The nanobody in this study covered a patch of bacterial aspartate 1-decarboxylase where a helix lies beside strands and loops from the far end of the chain. The surface mixes small and branched hydrophobic side chains with charged ones and exposed backbone.

Target sequence: MQRTLLGGKIHRATVTQADLHYVGSITIDKVLMDAADLVEGEQVQVVDIDNGARLVTYVIEGPAGSGVIGINGAAARLISVGDLVIIMSFRQVEESERASWAPRVAHVNERNELVAIGADPSEPVPGADDQVSSKVLVH

Starting nanobody: QVQLQESGGGLVQAGGSLRLSCVASGRIEDNDVMVWFRQAPGKERKFVAAIWDGKTIYAESVKGRFTISRDNAKNTVHLQMNSLKPEDTAVYYCHSLIESEKNAYWGKGTQVTVSS

Predicted starting complex, target first:
Amino acid sequence: MQRTLLGGKIHRATVTQADLHYVGSITIDKVLMDAADLVEGEQVQVVDIDNGARLVTYVIEGPAGSGVIGINGAAARLISVGDLVIIMSFRQVEESERASWAPRVAHVNERNELVAIGADPSEPVPGADDQVSSKVLVH
Amino acid sequence: QVQLQESGGGLVQAGGSLRLSCVASGRIEDNDVMVWFRQAPGKERKFVAAIWDGKTIYAESVKGRFTISRDNAKNTVHLQMNSLKPEDTAVYYCHSLIESEKNAYWGKGTQVTVSS
Repeated sequence: MQRTLLGGKIHRATVTQADLHYVGSITIDKVLMDAADLVEGEQVQVVDIDNGARLVTYVIEGPAGSGVIGINGAAARLISVGDLVIIMSFRQVEESERASWAPRVAHVNERNELVAIGADPSEPVPGADDQVSSKVLVH
Repeated sequence: QVQLQESGGGLVQAGGSLRLSCVASGRIEDNDVMVWFRQAPGKERKFVAAIWDGKTIYAESVKGRFTISRDNAKNTVHLQMNSLKPEDTAVYYCHSLIESEKNAYWGKGTQVTVSS
């Protein structure tokens, strides 16, 4: 038996482009794709934090390190440049592997630069001042 | 809870090399994500390099000069830093997502200083 589980996630990224006239897709900085374990052509769900819009599309590879999050096609009527989004992929996981399955969450700053991989960023991640690993957060 | 400890930092002349190590207190596996970040004084922490499942990614500013690698038998990740420049001066942090723990961890950092 397989379950559909969260695979990759880019949390609270800022939309940098919204182009009505391009074929429906989302363009994502290659660094962020790799950090969240996303591949070109992969189906993702996009949730707009600012207005609640939710859509399904596929990923197009953007230049590495560019910070690009480009909403292409008709979705550009729902999602505006500057909006915060959550980008998620879901994977089919065998029940036998479920207990060891962990999603890969890329956390970014306001310029879409990678700042952490893993736990939800609802709390600040400490710097070198602290012996703290990331902690499990309750939401 | 896994602890990460960086070592290998220090003072080096421009054009020189350093090798950083990050030792995990728990077992690391190929699917665990191991990351290096760095933070210069008064600046935001910046991504340097990551390794998982045999794949590597690098920040553009270090590509071709830095190499990330892992030795799972020793629970260690390395950052080989060559052709060092003064702008590489920073505290370097080890960061990891340990899949079996379902948690991410940070090290305390190691200082790298590159003099001109």

The structures and binding effects described here were all predicted by a model, and experiments might show something different. Each mutant was built from and compared with the best design so far, called the reference. Residues are numbered sequentially along each chain, without an antibody numbering scheme.

## Mutant 1: Trp52Arg

Trp52, in the nanobody's CDR2 loop, rested against the target's Asp34 and Arg104. With arginine there, predicted affinity was lower. The new side chain still met Arg104 but no longer packed against Asp34, and the neighboring positive charges may have repelled each other.

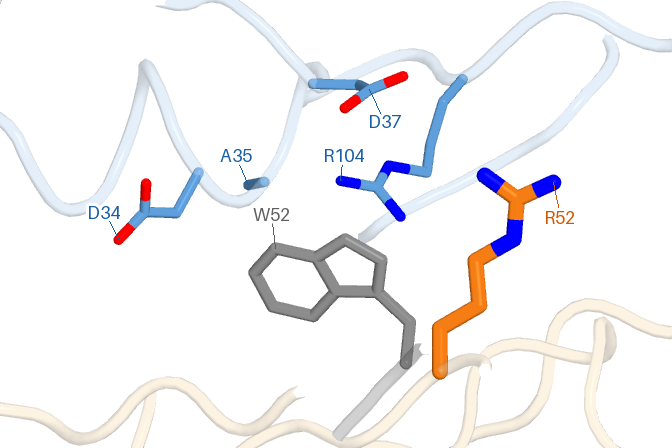
Trp52Arg, with the old side chain in gray, the new one in orange, and target residues including Asp34 and Arg104 in blue. These views use one predicted model apiece and draw its polar contacts as dashes; only those that persist from model to model count as bonds in the text.

## Mutant 2: Lys55Tyr

Lys55 in CDR2 had no consistent partner on the target. Even so, tyrosine was predicted to diminish binding sharply. The complex could not be modelled reliably, leaving the cause unknown.

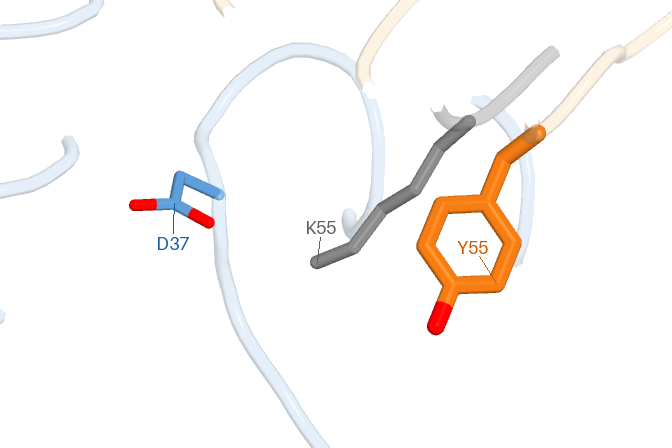
Lys55Tyr beside target Asp37.

## Mutant 3: Asn31His + Ala104Pro

Asn31 in CDR1 only brushed the target's Arg104, while Ala104 in CDR3 grazed its Ile117 and Gly118. Together, the swaps were expected to hurt. No trustworthy binding arrangement emerged, and either swap could have been responsible.

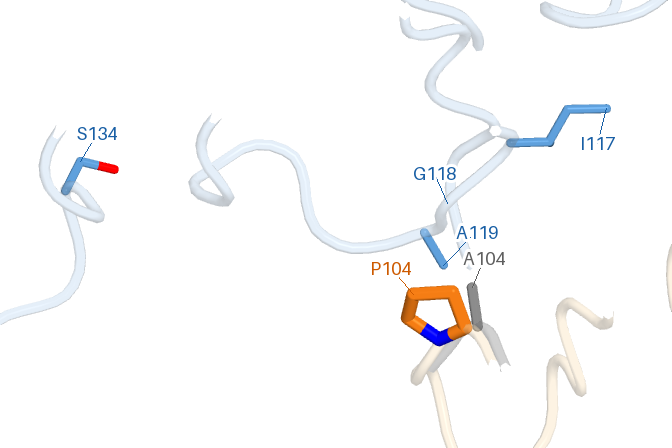
Ala104Pro near target Ile117, Gly118 and Ala119.

## Mutant 4: Asp53Asn + Asn103Pro

Asp53 in CDR2 made faint contact with target Arg104, and Asn103 in CDR3 had no lasting contact. This mutant was predicted to bind more weakly. Its placement on the target was too uncertain to suggest why.

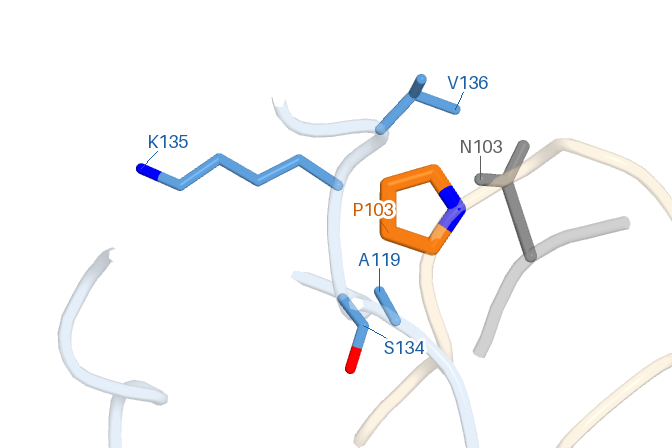
Asn103Pro laid onto the reference pose, near target Ala119, Ser134 and Lys135.

## Mutant 5: Val33Met + Leu97Trp

Val33 in CDR1 leaned on target Arg104, and Leu97 in CDR3 lay against target Arg104, Ile117 and Gly118. The pair was predicted to boost binding greatly, and this mutant became the reference.

The nanobody shifted, with Met33 reaching the target's Asp34, Ala35 and Ile117, and Trp97 adding Ala119 to the leucine's partners. Its Trp52 gained a hydrogen bond to target Asp34, although some framework contacts were lost. The larger side chains may have filled the space between helix and strands better, but their contributions were not separated here.

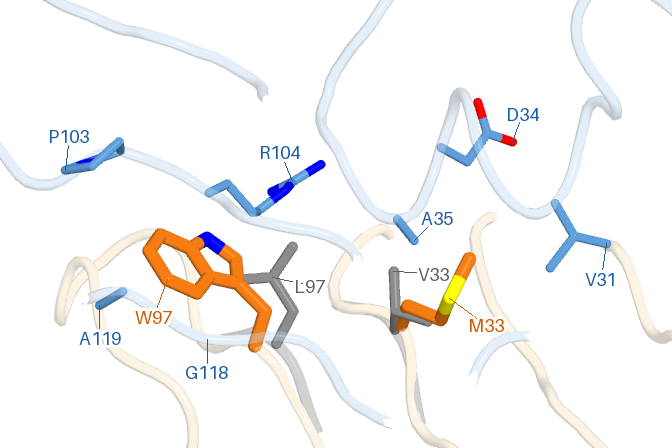
Val33Met + Leu97Trp near target Asp34, Ala35, Arg104 and Ala119, with the old binder laid onto the new pose.

## Mutant 6: Lys55Arg + Asn103Pro

In the new reference, the binder's Lys55 just reached target Asp34, and its Asn103 skimmed target Ala119. Predicted affinity was much lower after these swaps, with no dependable structure to inspect. Both mutants carrying Pro103 had fared poorly, perhaps because proline restricts the loop backbone, but that swap was never tested alone.

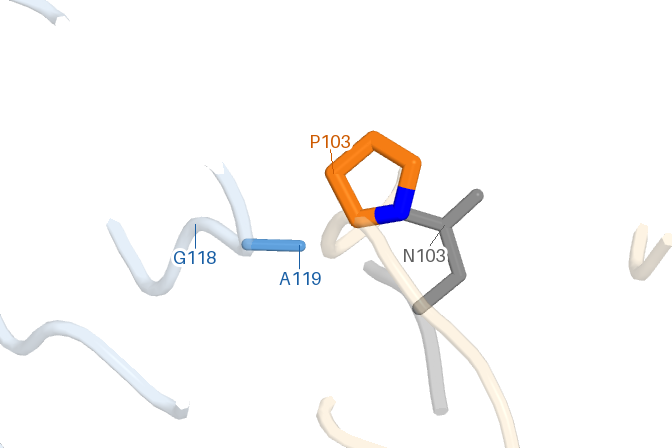
Asn103Pro laid onto the reference pose, beside target Gly118 and Ala119.

## Mutant 7: Lys102Glu

Lys102 in CDR3 lay against the target's Trp101. Reversing its charge was expected to hurt considerably. Glutamate only grazed target Ser100, Trp101 and Ala102, and like charges drew close elsewhere in the interface. Lysine's long, positively tipped chain can sit well against an aromatic ring, which may explain the loss.

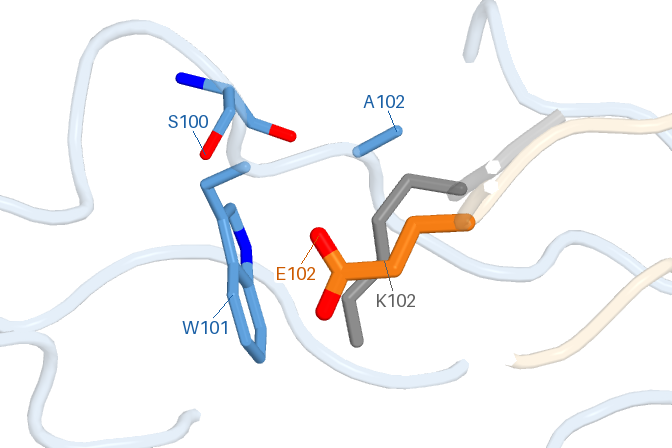
Lys102Glu with target Ser100, Trp101 and Ala102.

## Mutant 8: Trp97Thr

The binder's Trp97 spanned target Arg104, Ile117, Gly118 and Ala119. The threonine mutant was predicted to bind far more weakly. Thr97 touched Ala119 and hydrogen-bonded to the Ile117 backbone, but the nanobody moved and its Met33 left the helix. The new bond apparently could not replace the lost packing.

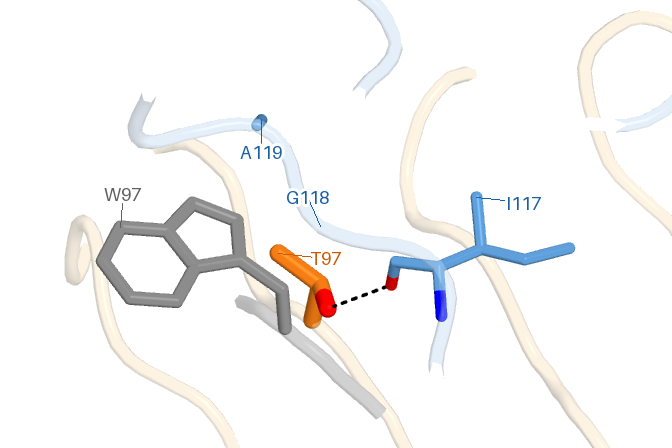
Trp97Thr near target Ile117, Gly118 and Ala119, with the old binder laid onto the new pose.

## Mutant 9: Trp97Asn + Ala104Tyr

These swaps replaced the same tryptophan and the nearby Ala104, which lightly touched target Ile117 and Gly118. The result was a much lower predicted affinity. In a shifted pose, Asn97 hydrogen-bonded to the target's Gly118 backbone, and Tyr104 met its Gly118 and Pro126. Losing the tryptophan's contacts with Arg104 and Ile117 plausibly mattered, though the tyrosine may have contributed.

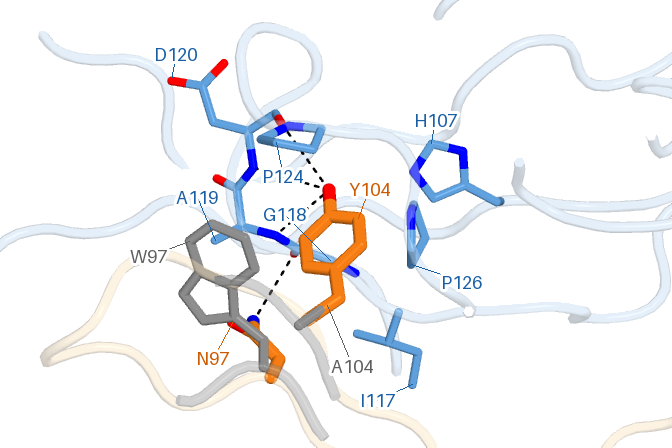
Trp97Asn + Ala104Tyr near target Gly118, Ala119 and Pro126, with the old binder laid onto the new pose.

## Mutant 10: Ala104Gln

Here the binder's Ala104, at the fringe of target Ile117 and Gly118, changed alone. Glutamine was predicted to diminish binding substantially. It made only glancing contacts, while the framework regained a hydrogen bond, a salt bridge and some packing. These contacts did not explain the loss.

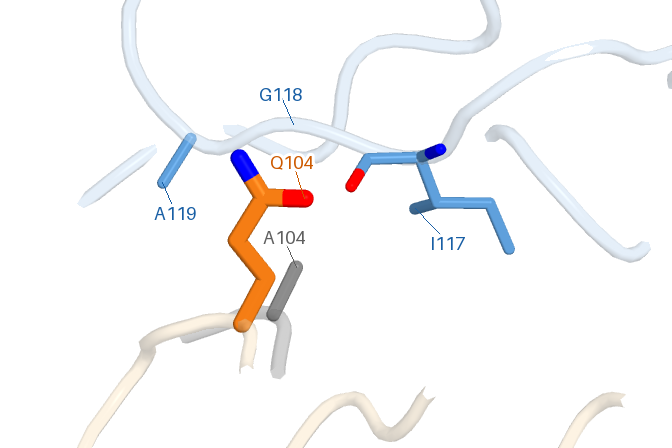
Ala104Gln with target Ile117, Gly118 and Ala119.

## Mutant 11: Lys102Asn

A shorter, neutral side chain replaced the lysine resting on target Trp101. Predicted affinity fell far below that of the reference. Asn102 hydrogen-bonded to the target's Ser100 backbone and pressed against its Ala102, but these seemed poor substitutes for the contact with Trp101.

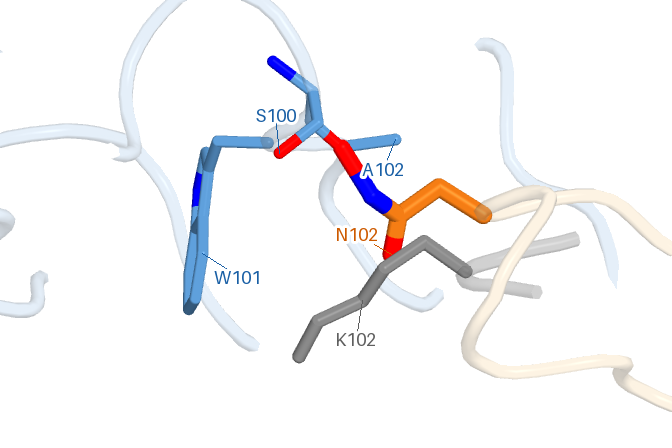
Lys102Asn with target Ser100, Trp101 and Ala102.

## Mutant 12: Lys102Leu

This swap put a hydrophobic side chain in place of the lysine next to target Trp101. It was expected to hurt, though less severely than glutamate or asparagine. Leu102 merely skimmed the surface. All three replacements lost the packing against Trp101, suggesting that lysine's reach, and possibly its charge, mattered.

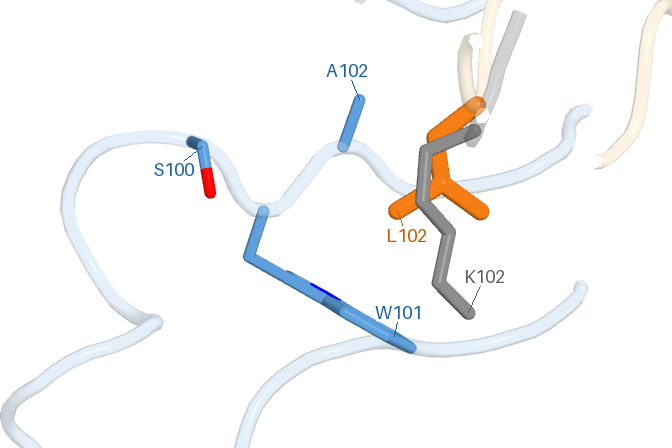
Lys102Leu with target Ser100, Trp101 and Ala102.

## Mutant 13: Ile57Tyr

Ile57 in CDR2 sat against the target's Val31, Ala64 and Gly65. With tyrosine, the nanobody was predicted to bind more tightly, and the swap joined the reference.

Tyr57 packed along target Lys30, Val31, Asp34 and Ala64, and hydrogen-bonded to Asp34 as the binder's Trp52 stopped doing so. The framework's Lys46 also recovered its salt bridge to target Glu113. A ring tipped with a hydroxyl probably suited this partly hydrophobic, partly charged helix.

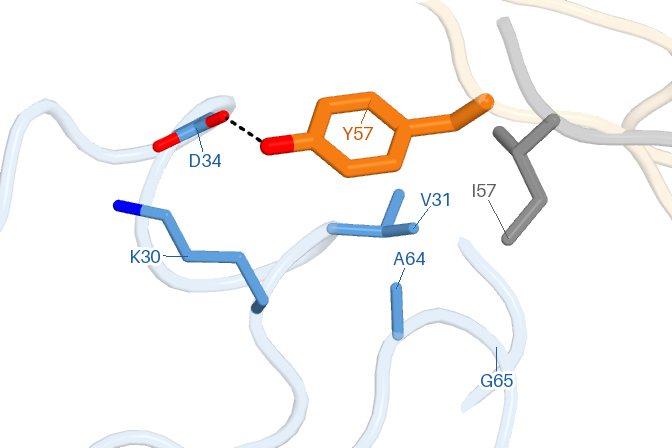
Ile57Tyr with target Lys30, Val31, Asp34 and Ala64.

## Mutant 14: Trp52Arg + Trp97Leu

The binder's Trp52 now rested on target Asp34, and its Trp97 on target Arg104, Ile117 and Ala119. Replacing both left predicted affinity about the same, so the reference stayed.

Arg52 remained near Arg104 but, unlike in the first mutant, formed salt bridges with target Asp34 and Asp37. Leu97 kept the tryptophan's partners and added Gly118. Both swaps may have been tolerated in this setting, or a gain from one may have masked a loss from the other.

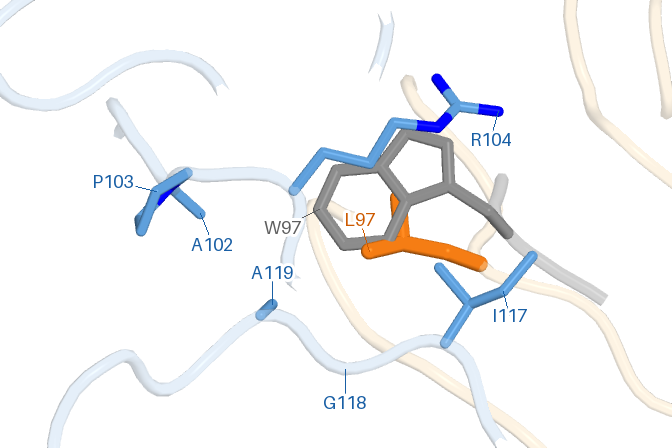
Trp97Leu with target Arg104, Ile117, Gly118 and Ala119.

## Mutant 15: Trp52Ile

This time the tryptophan against target Asp34 changed on its own. Predicted affinity was higher with isoleucine, making this the new reference. Ile52 touched the same residue, so the contacts offered no clear reason, though a smaller side chain might have fitted more easily with Tyr57 also at Asp34.

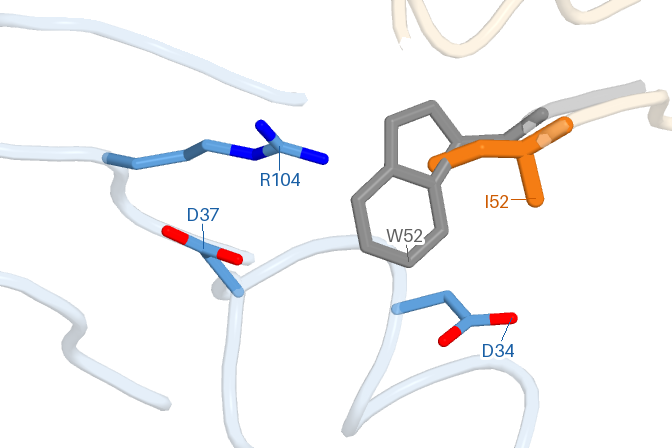
Trp52Ile with target Asp34, Asp37 and Arg104.

## Mutant 16: Trp97Phe

The binder's Trp97, still against target Arg104, Ile117 and Ala119, gave way to a smaller aromatic residue. The swap was predicted to diminish binding greatly. Phe97 retained those partners, but the binder lost contacts with target Val31 and Asp34 and a salt bridge to Arg111. The ring's shape may have influenced how the whole nanobody sat. Size alone seemed an incomplete explanation, since leucine had been tolerated alongside Arg52.

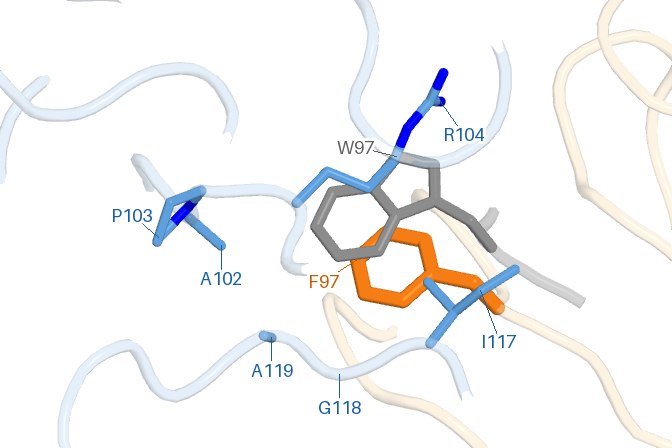
Trp97Phe with target Arg104, Ile117, Gly118 and Ala119.

## Mutant 17: Val35His

Val35, at the end of CDR1, made only slight contact with target Ile117. Histidine there was expected to hurt badly, and the swap was not kept. No reliable complex emerged, so it is only a guess that the larger, polar ring disturbed nearby packing.

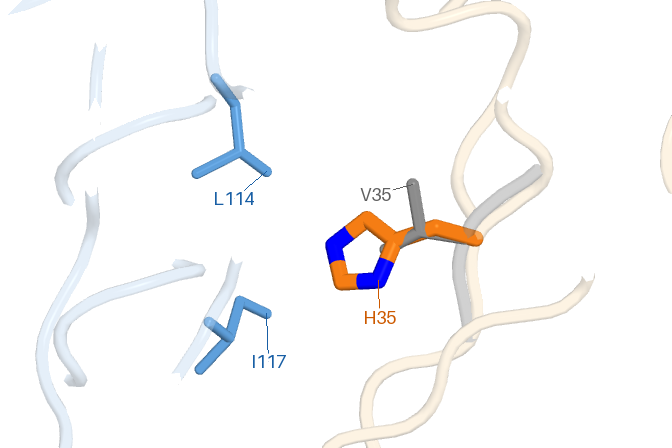
Val35His laid onto the reference pose, near target Leu114 and Ile117.

## What this target wants from a binder

The best design was mutant 15, carrying Val33Met + Trp52Ile + Ile57Tyr + Leu97Trp. Its interface was modelled with confidence, and its predicted affinity was far higher than that of the starting nanobody.

Final nanobody: QVQLQESGGGLVQAGGSLRLSCVASGRIEDNDMMVWFRQAPGKERKFVAAIIDGKTYYAESVKGRFTISRDNAKNTVHLQMNSLKPEDTAVYYCHSWIESEKNAYWGKGTQVTVSS

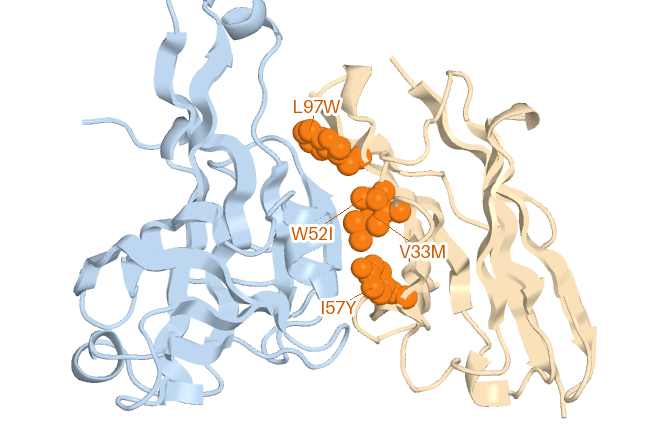
The final complex, with the target in pale blue, the binder in pale orange, and side chains that differ from the start as orange spheres.

At the target's helix, the predictions favored tyrosine at binder position 57, to pack and hydrogen-bond with Asp34, and a compact, hydrophobic isoleucine at 52. They favored methionine at 33, bridging helix and strand, together with tryptophan at 97 across target Arg104, Ile117 and Ala119, although methionine was never tested alone. At binder position 102, they preferred a long lysine reaching target Trp101.

Several unchanged residues completed the interface. The binder's aromatic Phe37, Phe47 and Trp106 covered the target's Leu114 to Ala116, and its His95 hydrogen-bonded to the target's Ile117 backbone. Its Glu44, Lys46 and Glu99 formed salt bridges with target Arg111, Glu113 and Arg104, respectively.

The predictions argued against small polar residues or phenylalanine at binder position 97, replacing Lys102, and introducing His35, Tyr55 or Gln104. Proline in CDR3 also looked risky, though it only appeared in paired swaps. Overall, they favored preserving broad packing over trading it for a new backbone hydrogen bond.